# Side-chain edits in a minibinder against a bacterial acyltransferase

The target is a bacterial acyltransferase, or possibly one domain of it.

Target sequence: MSIFRKIIFEFNKIYYPWKIRKTAKFYRGKLYVGGKSYVTGNTILGDNVCFNGMAISGKGEVNIGDNFHSGPGCQIITSFHNYEGNAIPYDDTFIDKDVIIGDNVWLGNNVIILGGVTIGEGAIIQAGSVVCKNIPPYAIAGGHPAISFKYRDKDHYNKLKKEERFH

Starting binder sequence: RLSDDYANFIFNFFLRILSGDDDDEDDFSELRREYRAALGDKLFNELKEMFKTPEGRRQFLEELRKQ

In silico complex, binder last:
């Protein structure tokens, strides 16, 4: 690795967690950032959060629990133009919607989460999905729109959780 | 490849970080200490010397743009 590639690598590794900790409304503990990521002043983060490339935008509150992991290219979008107002295609007002993400959630690459959803504890969202409806705990969901199609083995999941086997 | 905008962003950040001492308490004090620890004193001090002249700063930015 060239000296300049090391400089850039260390910049990314140190700057983004620092910036996110300065920007977030609250954070509880460890934060790892493996790729360019941004949050908002309405973002609340648990412990052991990992963003491998996350863009959070809008004025809605985003609450992310413990041990959250995202792949690269993920987005959480919480503000929307009002298409039911006084202009086409929308007027100059906005609709803000919150997002709640439970503990131990994993987002695959290029997942988009829209405002107004709750993603339950332990859920897995497949790469390329658009989440516009609530996702139950332990669900494995995918698609556009994302739909739950499978569930984690709850006995196995609960065993690992009780033993605190978090990555 | 690093975009020109991102290279400029990184360059401007290091311009700020390398102009202060570890004992200076400003908005970047924590980051300065962390970067010194991550890069090592030798490399960090070499970068500080490099940034003392316009030519050194220009060379740094040019090298970033090659990455």
């Amino acid at each position: 690795m060239s000296i300049f590639r090391k400089i850039i690598f260390e910049f990314n590794k140190i700057y983004y967690p620092w910036k996110i900790r300065k920007t977030a409304k609250f954070y509880r503990g460890k934060l790892y950032v493996g790729g360019k990521s941004y949050v908002t002043g309405n973002t609340i983060l648990g412990d052991n959060v990992c963003f491998n490339g996350m863009a959070i935008s809008g004025k809605g509150e985003v609450n992310i629990g413990d041990n959250f992991h995202s792949g690269p290219g993920c987005q959480i979008i919480t503000s929307f133009h009002n298409y039911e107002g006084n202009a086409i295609p929308y007027d100059d007002t906005f609709i803000d919607k919150d997002v709640i993400i439970g503990d131990n959630v994993w987002l695959g690459n290029n997942v988009i989460i829209l405002g107004g959803v709750t993603i339950g504890e332990g859920a897995i969202i497949q790469a390329g999905s658009v989440v516009c409806k609530n996702i139950p705990p332990y669900a494995i969901a995918g698609g556009h729109p994302a739909i739950s199609f499978k569930y984690r083995d709850k006995d196995h999941y609960n065993k690992l959780k009780k033993e605190e086997r978090f990555h | 490849r690093l975009s020109d905008d991102y290279a400029n962003f990184i360059f401007n950040f290091f311009l700020r970080i390398l102009s202060g001492d570890d004992d200076d308490e400003d908005d970047f004090s924590e980051l300065r200490r962390e970067y010194r620890a991550a890069l090592g004193d030798k490399l960090f001090n070499e970068l500080k010397e490099m940034f003392k002249t316009p030519e050194g700063r220009r060379q740094f930015l040019e090298e970033l743009r090659k990455q």

All structures and binding effects described here are predicted by computation, not measured in a laboratory.

## 1. F13->T

The edit F13->T ranks better than the starting design and becomes the baseline. In the binder's first helix, threonine lies against target F11 and Y15, just as phenylalanine does. Binder E30 gains contact with target W18 and binder L31 with target Y15, although binder Y35 loses a hydrogen bond to the backbone of target E10. The smaller side chain may let the second helix settle closer.

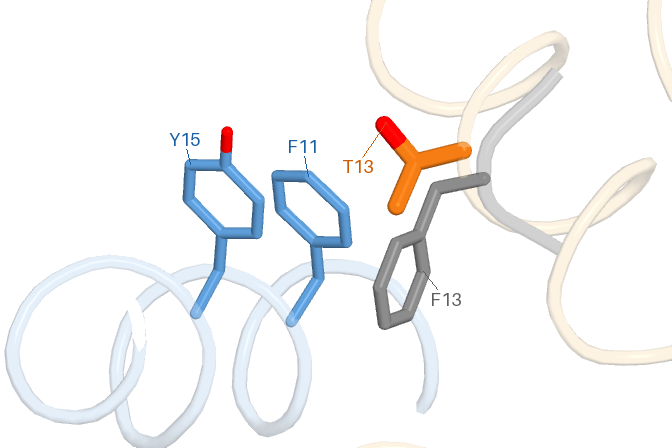
F13->T beside target F11 and Y15, with the old side chain in gray, the new one in orange and target residues in blue. Here and below, any dashes link polar atoms that lie close in one sampled model; some don't hold up in repeat predictions, and the text doesn't count them.

## 2. Y6->T

Y6->T is predicted to impair binding. The first-helix tyrosine hydrogen-bonds to target N12 and Y16, whereas threonine finds no lasting partner, and binder I10 loses contact with target I8. Threonine is polar, but probably too short to keep these bonds.

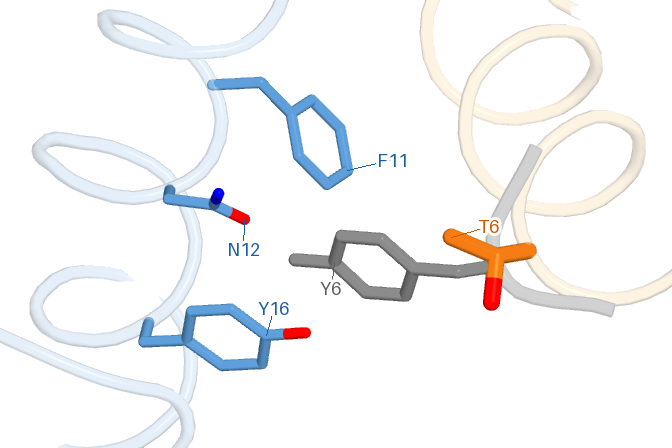
Y6->T with target F11, N12 and Y16.

## 3. G20->Q

With G20->Q, the ranking is essentially unchanged, and the baseline stands. Neither residue makes steady contact with the target from this binder loop, which likely explains the tolerance.

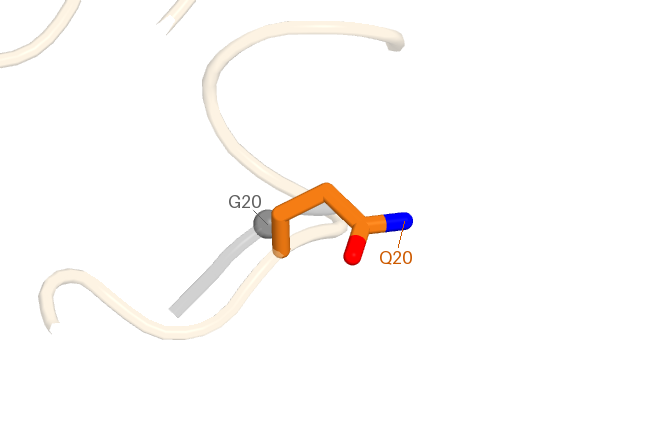
G20->Q, with no target residue close enough to be drawn.

## 4. F60->L and E63->V

Together, F60->L and E63->V rank far worse. In the baseline's fourth helix, F60 rests against target F4 and I7, and E63 against target F4. The variant cannot be placed on the target with confidence, so its contacts are unknown. Shrinking both side chains may undermine this patch, but the pair does not reveal either edit's share.

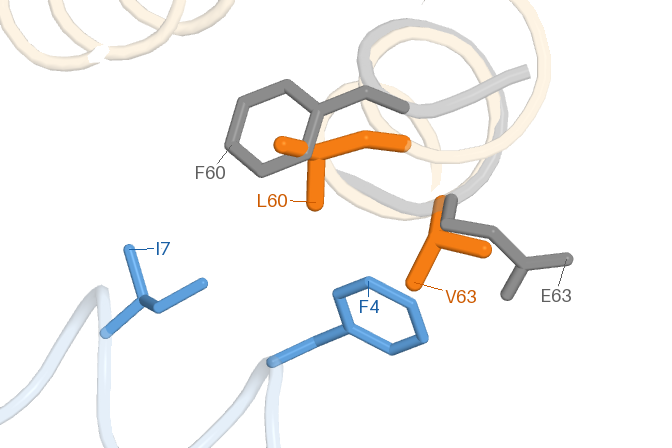
F60->L and E63->V with target F4 and I7.

## 5. A38->L

The variant carrying A38->L ranks worse. In the second helix, alanine touches only target E10, while leucine also reaches target K6 and I14 and forms a backbone hydrogen bond with K6. However, binder Y6 loses its bond to target Y16, and binder I10 and Y35 part from target I8 and E10, respectively. The added bulk seems to gain local contacts at the expense of the wider fit.

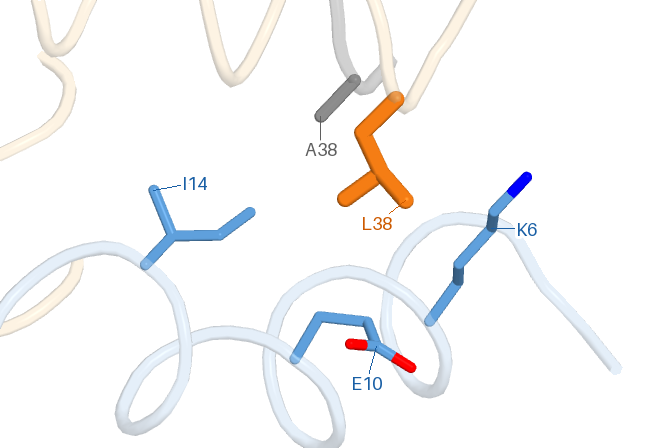
A38->L with target K6, E10 and I14.

## 6. L47->E

L47->E is predicted to impair binding severely. Both side chains reach from the third helix to target I7, but glutamate brings a charge against a hydrophobic surface, probably at a high cost in lost hydration. Some contacts form elsewhere, while binder L2, Y6 and F9 lose theirs with target I8, N12 and F11, respectively.

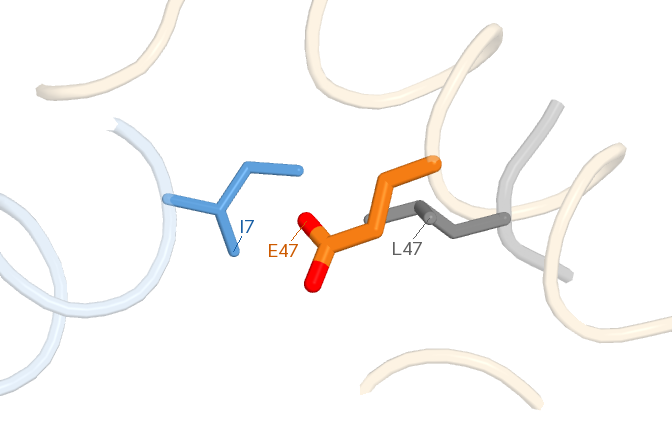
L47->E with target I7.

## 7. L2->P and L31->F

Combining L2->P with L31->F leaves the ranking about level, and neither edit is kept. Near the binder's N-terminus, proline gives up leucine's contact with target I8. In the second helix, phenylalanine retains leucine's contacts with target I14, Y15 and W18 and adds target F11. Other contacts both appear and vanish, so gains and losses may cancel.

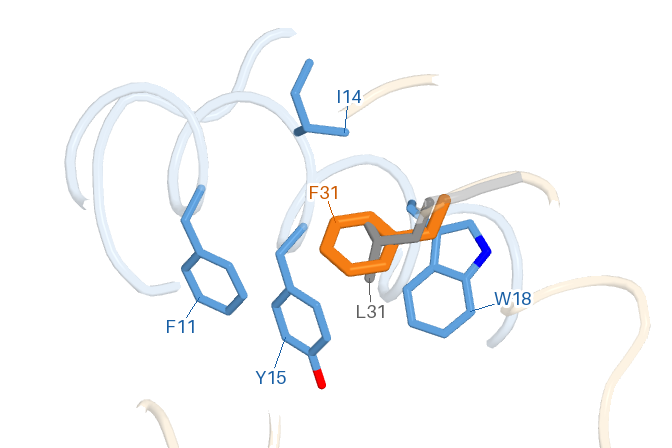
L31->F with target F11, I14, Y15 and W18.

## 8. Y35->I

Y35->I is predicted to improve binding and joins the baseline. The second-helix tyrosine contacts target E10, F11 and I14 and hydrogen-bonds to the backbone of F11. Isoleucine keeps only the packing against F11 and I14. Elsewhere, binder Y6 gains target K36 and binder L31 loses target I14. A compact hydrocarbon side chain may suit this nonpolar patch well enough to outweigh the missing hydrogen bond.

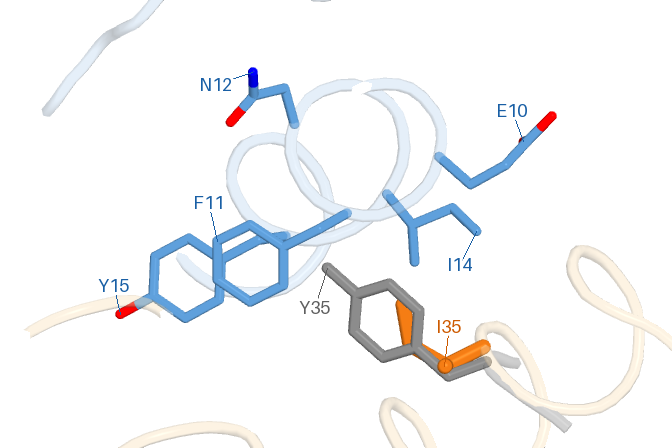
Y35->I with target E10, F11, N12, I14 and Y15.

## 9. F11->R and F28->Y

The binder edits F11->R and F28->Y rank better as a pair, and both are carried forward. Position 11, in the first helix, has no stable target contact before or after. Position 28, in the second, keeps an aromatic ring against target W18, and binder L31 regains target I14. These small contact changes do not clearly explain the gain, and neither edit can be credited alone.

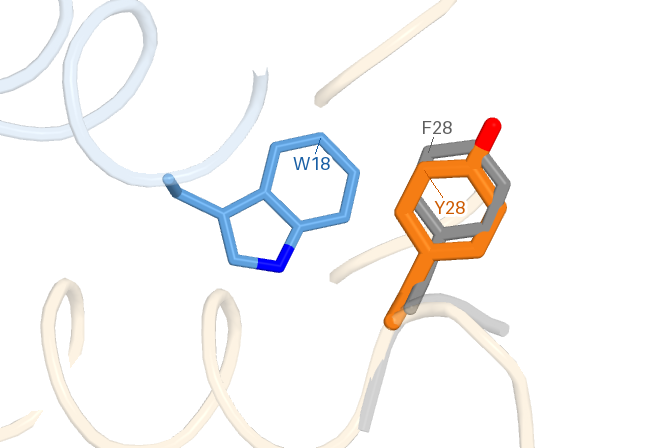
F28->Y with target W18.

## 10. D5->S and E34->A

D5->S with E34->A makes little difference to predicted binding, so the baseline is retained. First-helix position 5 engages the target with neither side chain. In the second helix, E34 lies against target I14 and forms a salt bridge with target R21, while alanine only grazes I14. The bridge appears dispensable, perhaps because binder E30 can also pair with R21.

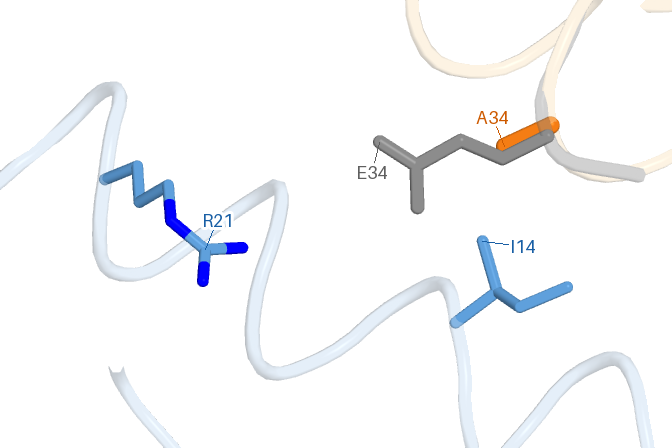
E34->A with target I14 and R21.

## 11. Y6->D and F9->L

A variant with Y6->D and F9->L, both in the first helix, ranks better and becomes the baseline. Tyrosine's hydrogen bonds to target N12 and Y16 and its packing on target K36 give way to a salt bridge between aspartate and K36. Leucine preserves phenylalanine's contacts with target F11 and Y15. Unlike threonine in variant 2, aspartate finds a replacement polar partner, which may be why tyrosine can be spared here. The two edits' contributions are not separated.

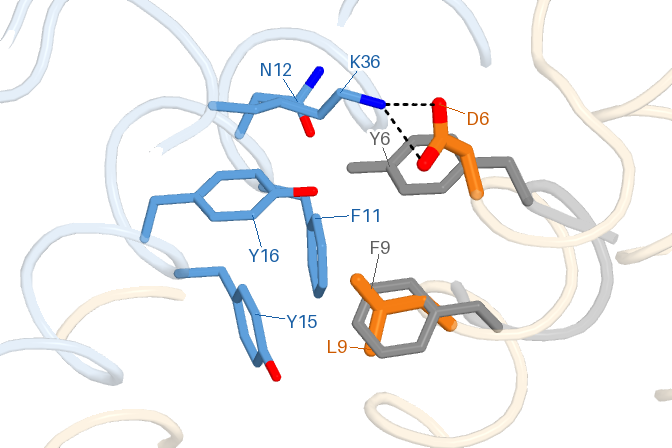
Y6->D and F9->L with target F11, N12, Y15, Y16 and K36.

## 12. T13->F

The reversion T13->F ranks worse. Position 13 still touches target F11 and Y15, but binder E30 loses target W18 and its salt bridge with R21, and binder L31 loses target Y15. This largely mirrors variant 1 and supports the inference that a bulky ring here hinders the second helix's approach.

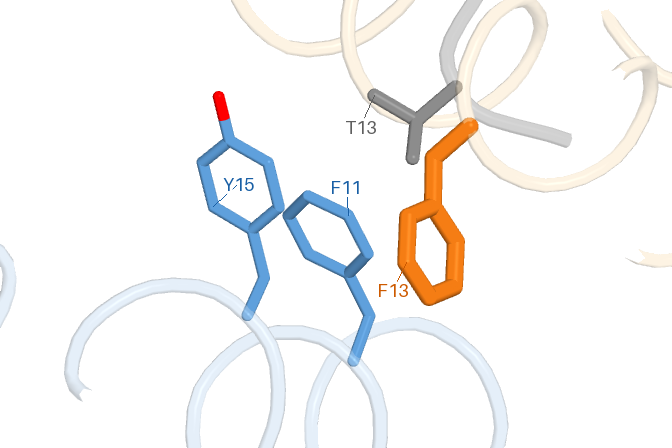
T13->F with target F11 and Y15.

## 13. F60->L

On its own, F60->L ranks far worse. Leucine keeps the fourth helix's contact with target F4 but loses target I7, and the binder shifts on the target. Despite some new contacts, binder L2 leaves target I8, binder L9 leaves target F11, and the salt bridge from binder D6 to target K36 breaks. The ring spanning F4 and I7 appears to anchor the binder, and its loss could account for much of the drop in variant 4.

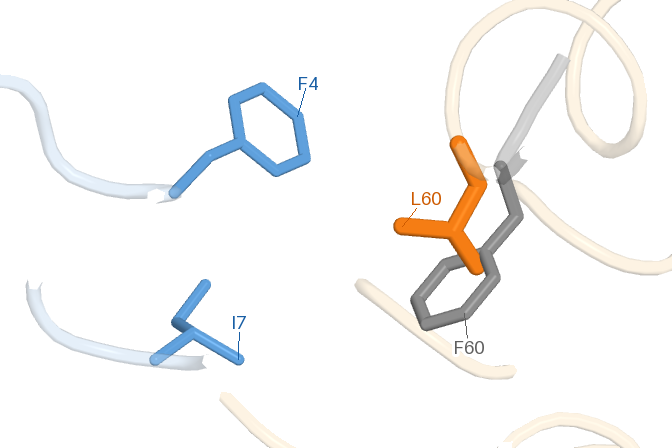
F60->L with target F4 and I7.

## 14. L2->A

Predicted binding stays about the same with L2->A, which is not adopted. Alanine drops the N-terminal loop's contact with target I8, as proline does in variant 7. That contact probably matters little, since binder I10, L64 and Q67 also cover I8.

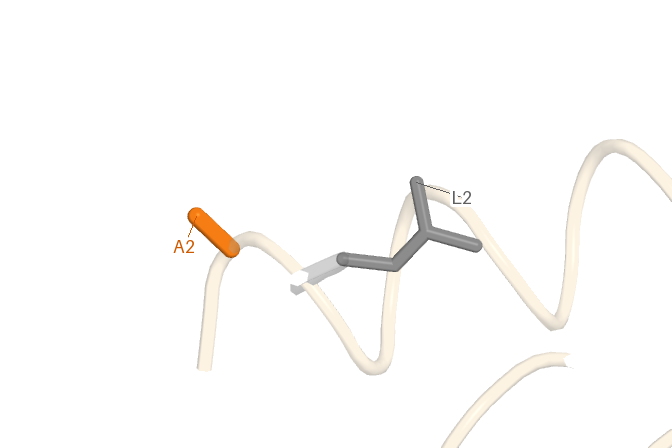
L2->A, with the old binder laid onto the new pose and no target residue near enough to be drawn.

## 15. L9->F and E30->I

L9->F and E30->I are together predicted to impair binding. First-helix position 9 contacts target F11 and Y15 with either residue. In the second helix, isoleucine stays against target W18 but cannot form glutamate's salt bridge with target R21, and binder E34 loses its bridge to R21 too. Leaving that arginine unpaired is a plausible cause, though the returning ring at position 9 may also contribute.

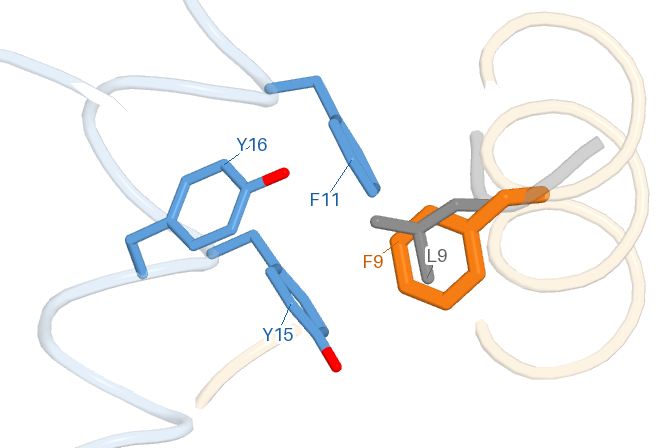
L9->F with target F11, Y15 and Y16.

## 16. E34->D

E34->D ranks on a par with the baseline and is not kept. The shorter acid only brushes target I14 and loses the salt bridge with target R21, while binder D6 gains packing against target K36. As with alanine in variant 10, the second helix seems to depend little on this side chain.

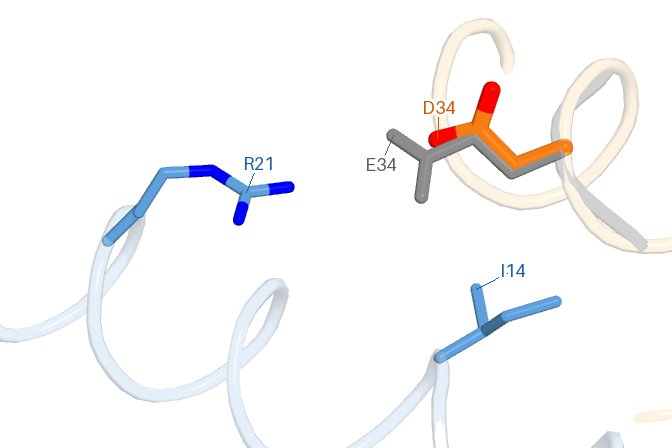
E34->D with target I14 and R21.

## The resulting design

The best design overall is variant 11, which carries Y6->D, F9->L, F11->R, F13->T, F28->Y and Y35->I. It ranks far better than the starting binder, and its interface is predicted with confidence.

Final binder sequence: RLSDDDANLIRNTFLRILSGDDDDEDDYSELRREIRAALGDKLFNELKEMFKTPEGRRQFLEELRKQ

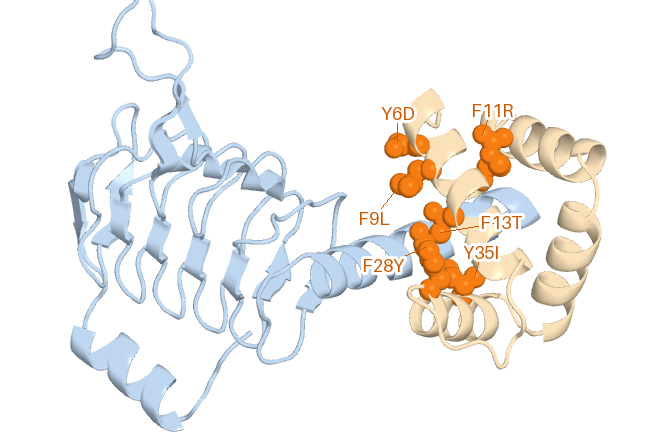
The final complex, with the target in pale blue, the binder in pale orange and side chains that differ from the start as orange spheres.

## What the target asks of a binder

The predictions favor nonpolar cover along the target's helical face, formed by F4, I7, I8, F11, I14, Y15 and W18. At one end, they favor phenylalanine at binder position 60, spanning target F4 and I7, and a hydrophobic residue such as leucine at 47. In the middle, they favor compact side chains: threonine at 13, isoleucine at 35 and alanine at 38. Binder I10, F14, L39, L43 and L64 also line this face, but are untested. Toward the other end, binder L31 and an aromatic residue at 28 meet target W18.

At the margins, the favored design pairs binder D6 with target K36 and binder E30 with target R21, and has leucine at 9, though the evidence for each comes from paired edits. Binder positions 2, 5, 20 and 34 tolerate the replacements tried.

The predictions argue against shrinking binder F60, placing a charge against target I7, adding bulk at binder positions 13 or 38, and leaving position 6 without a polar partner. They also caution against leaving target R21 with no acid beside it.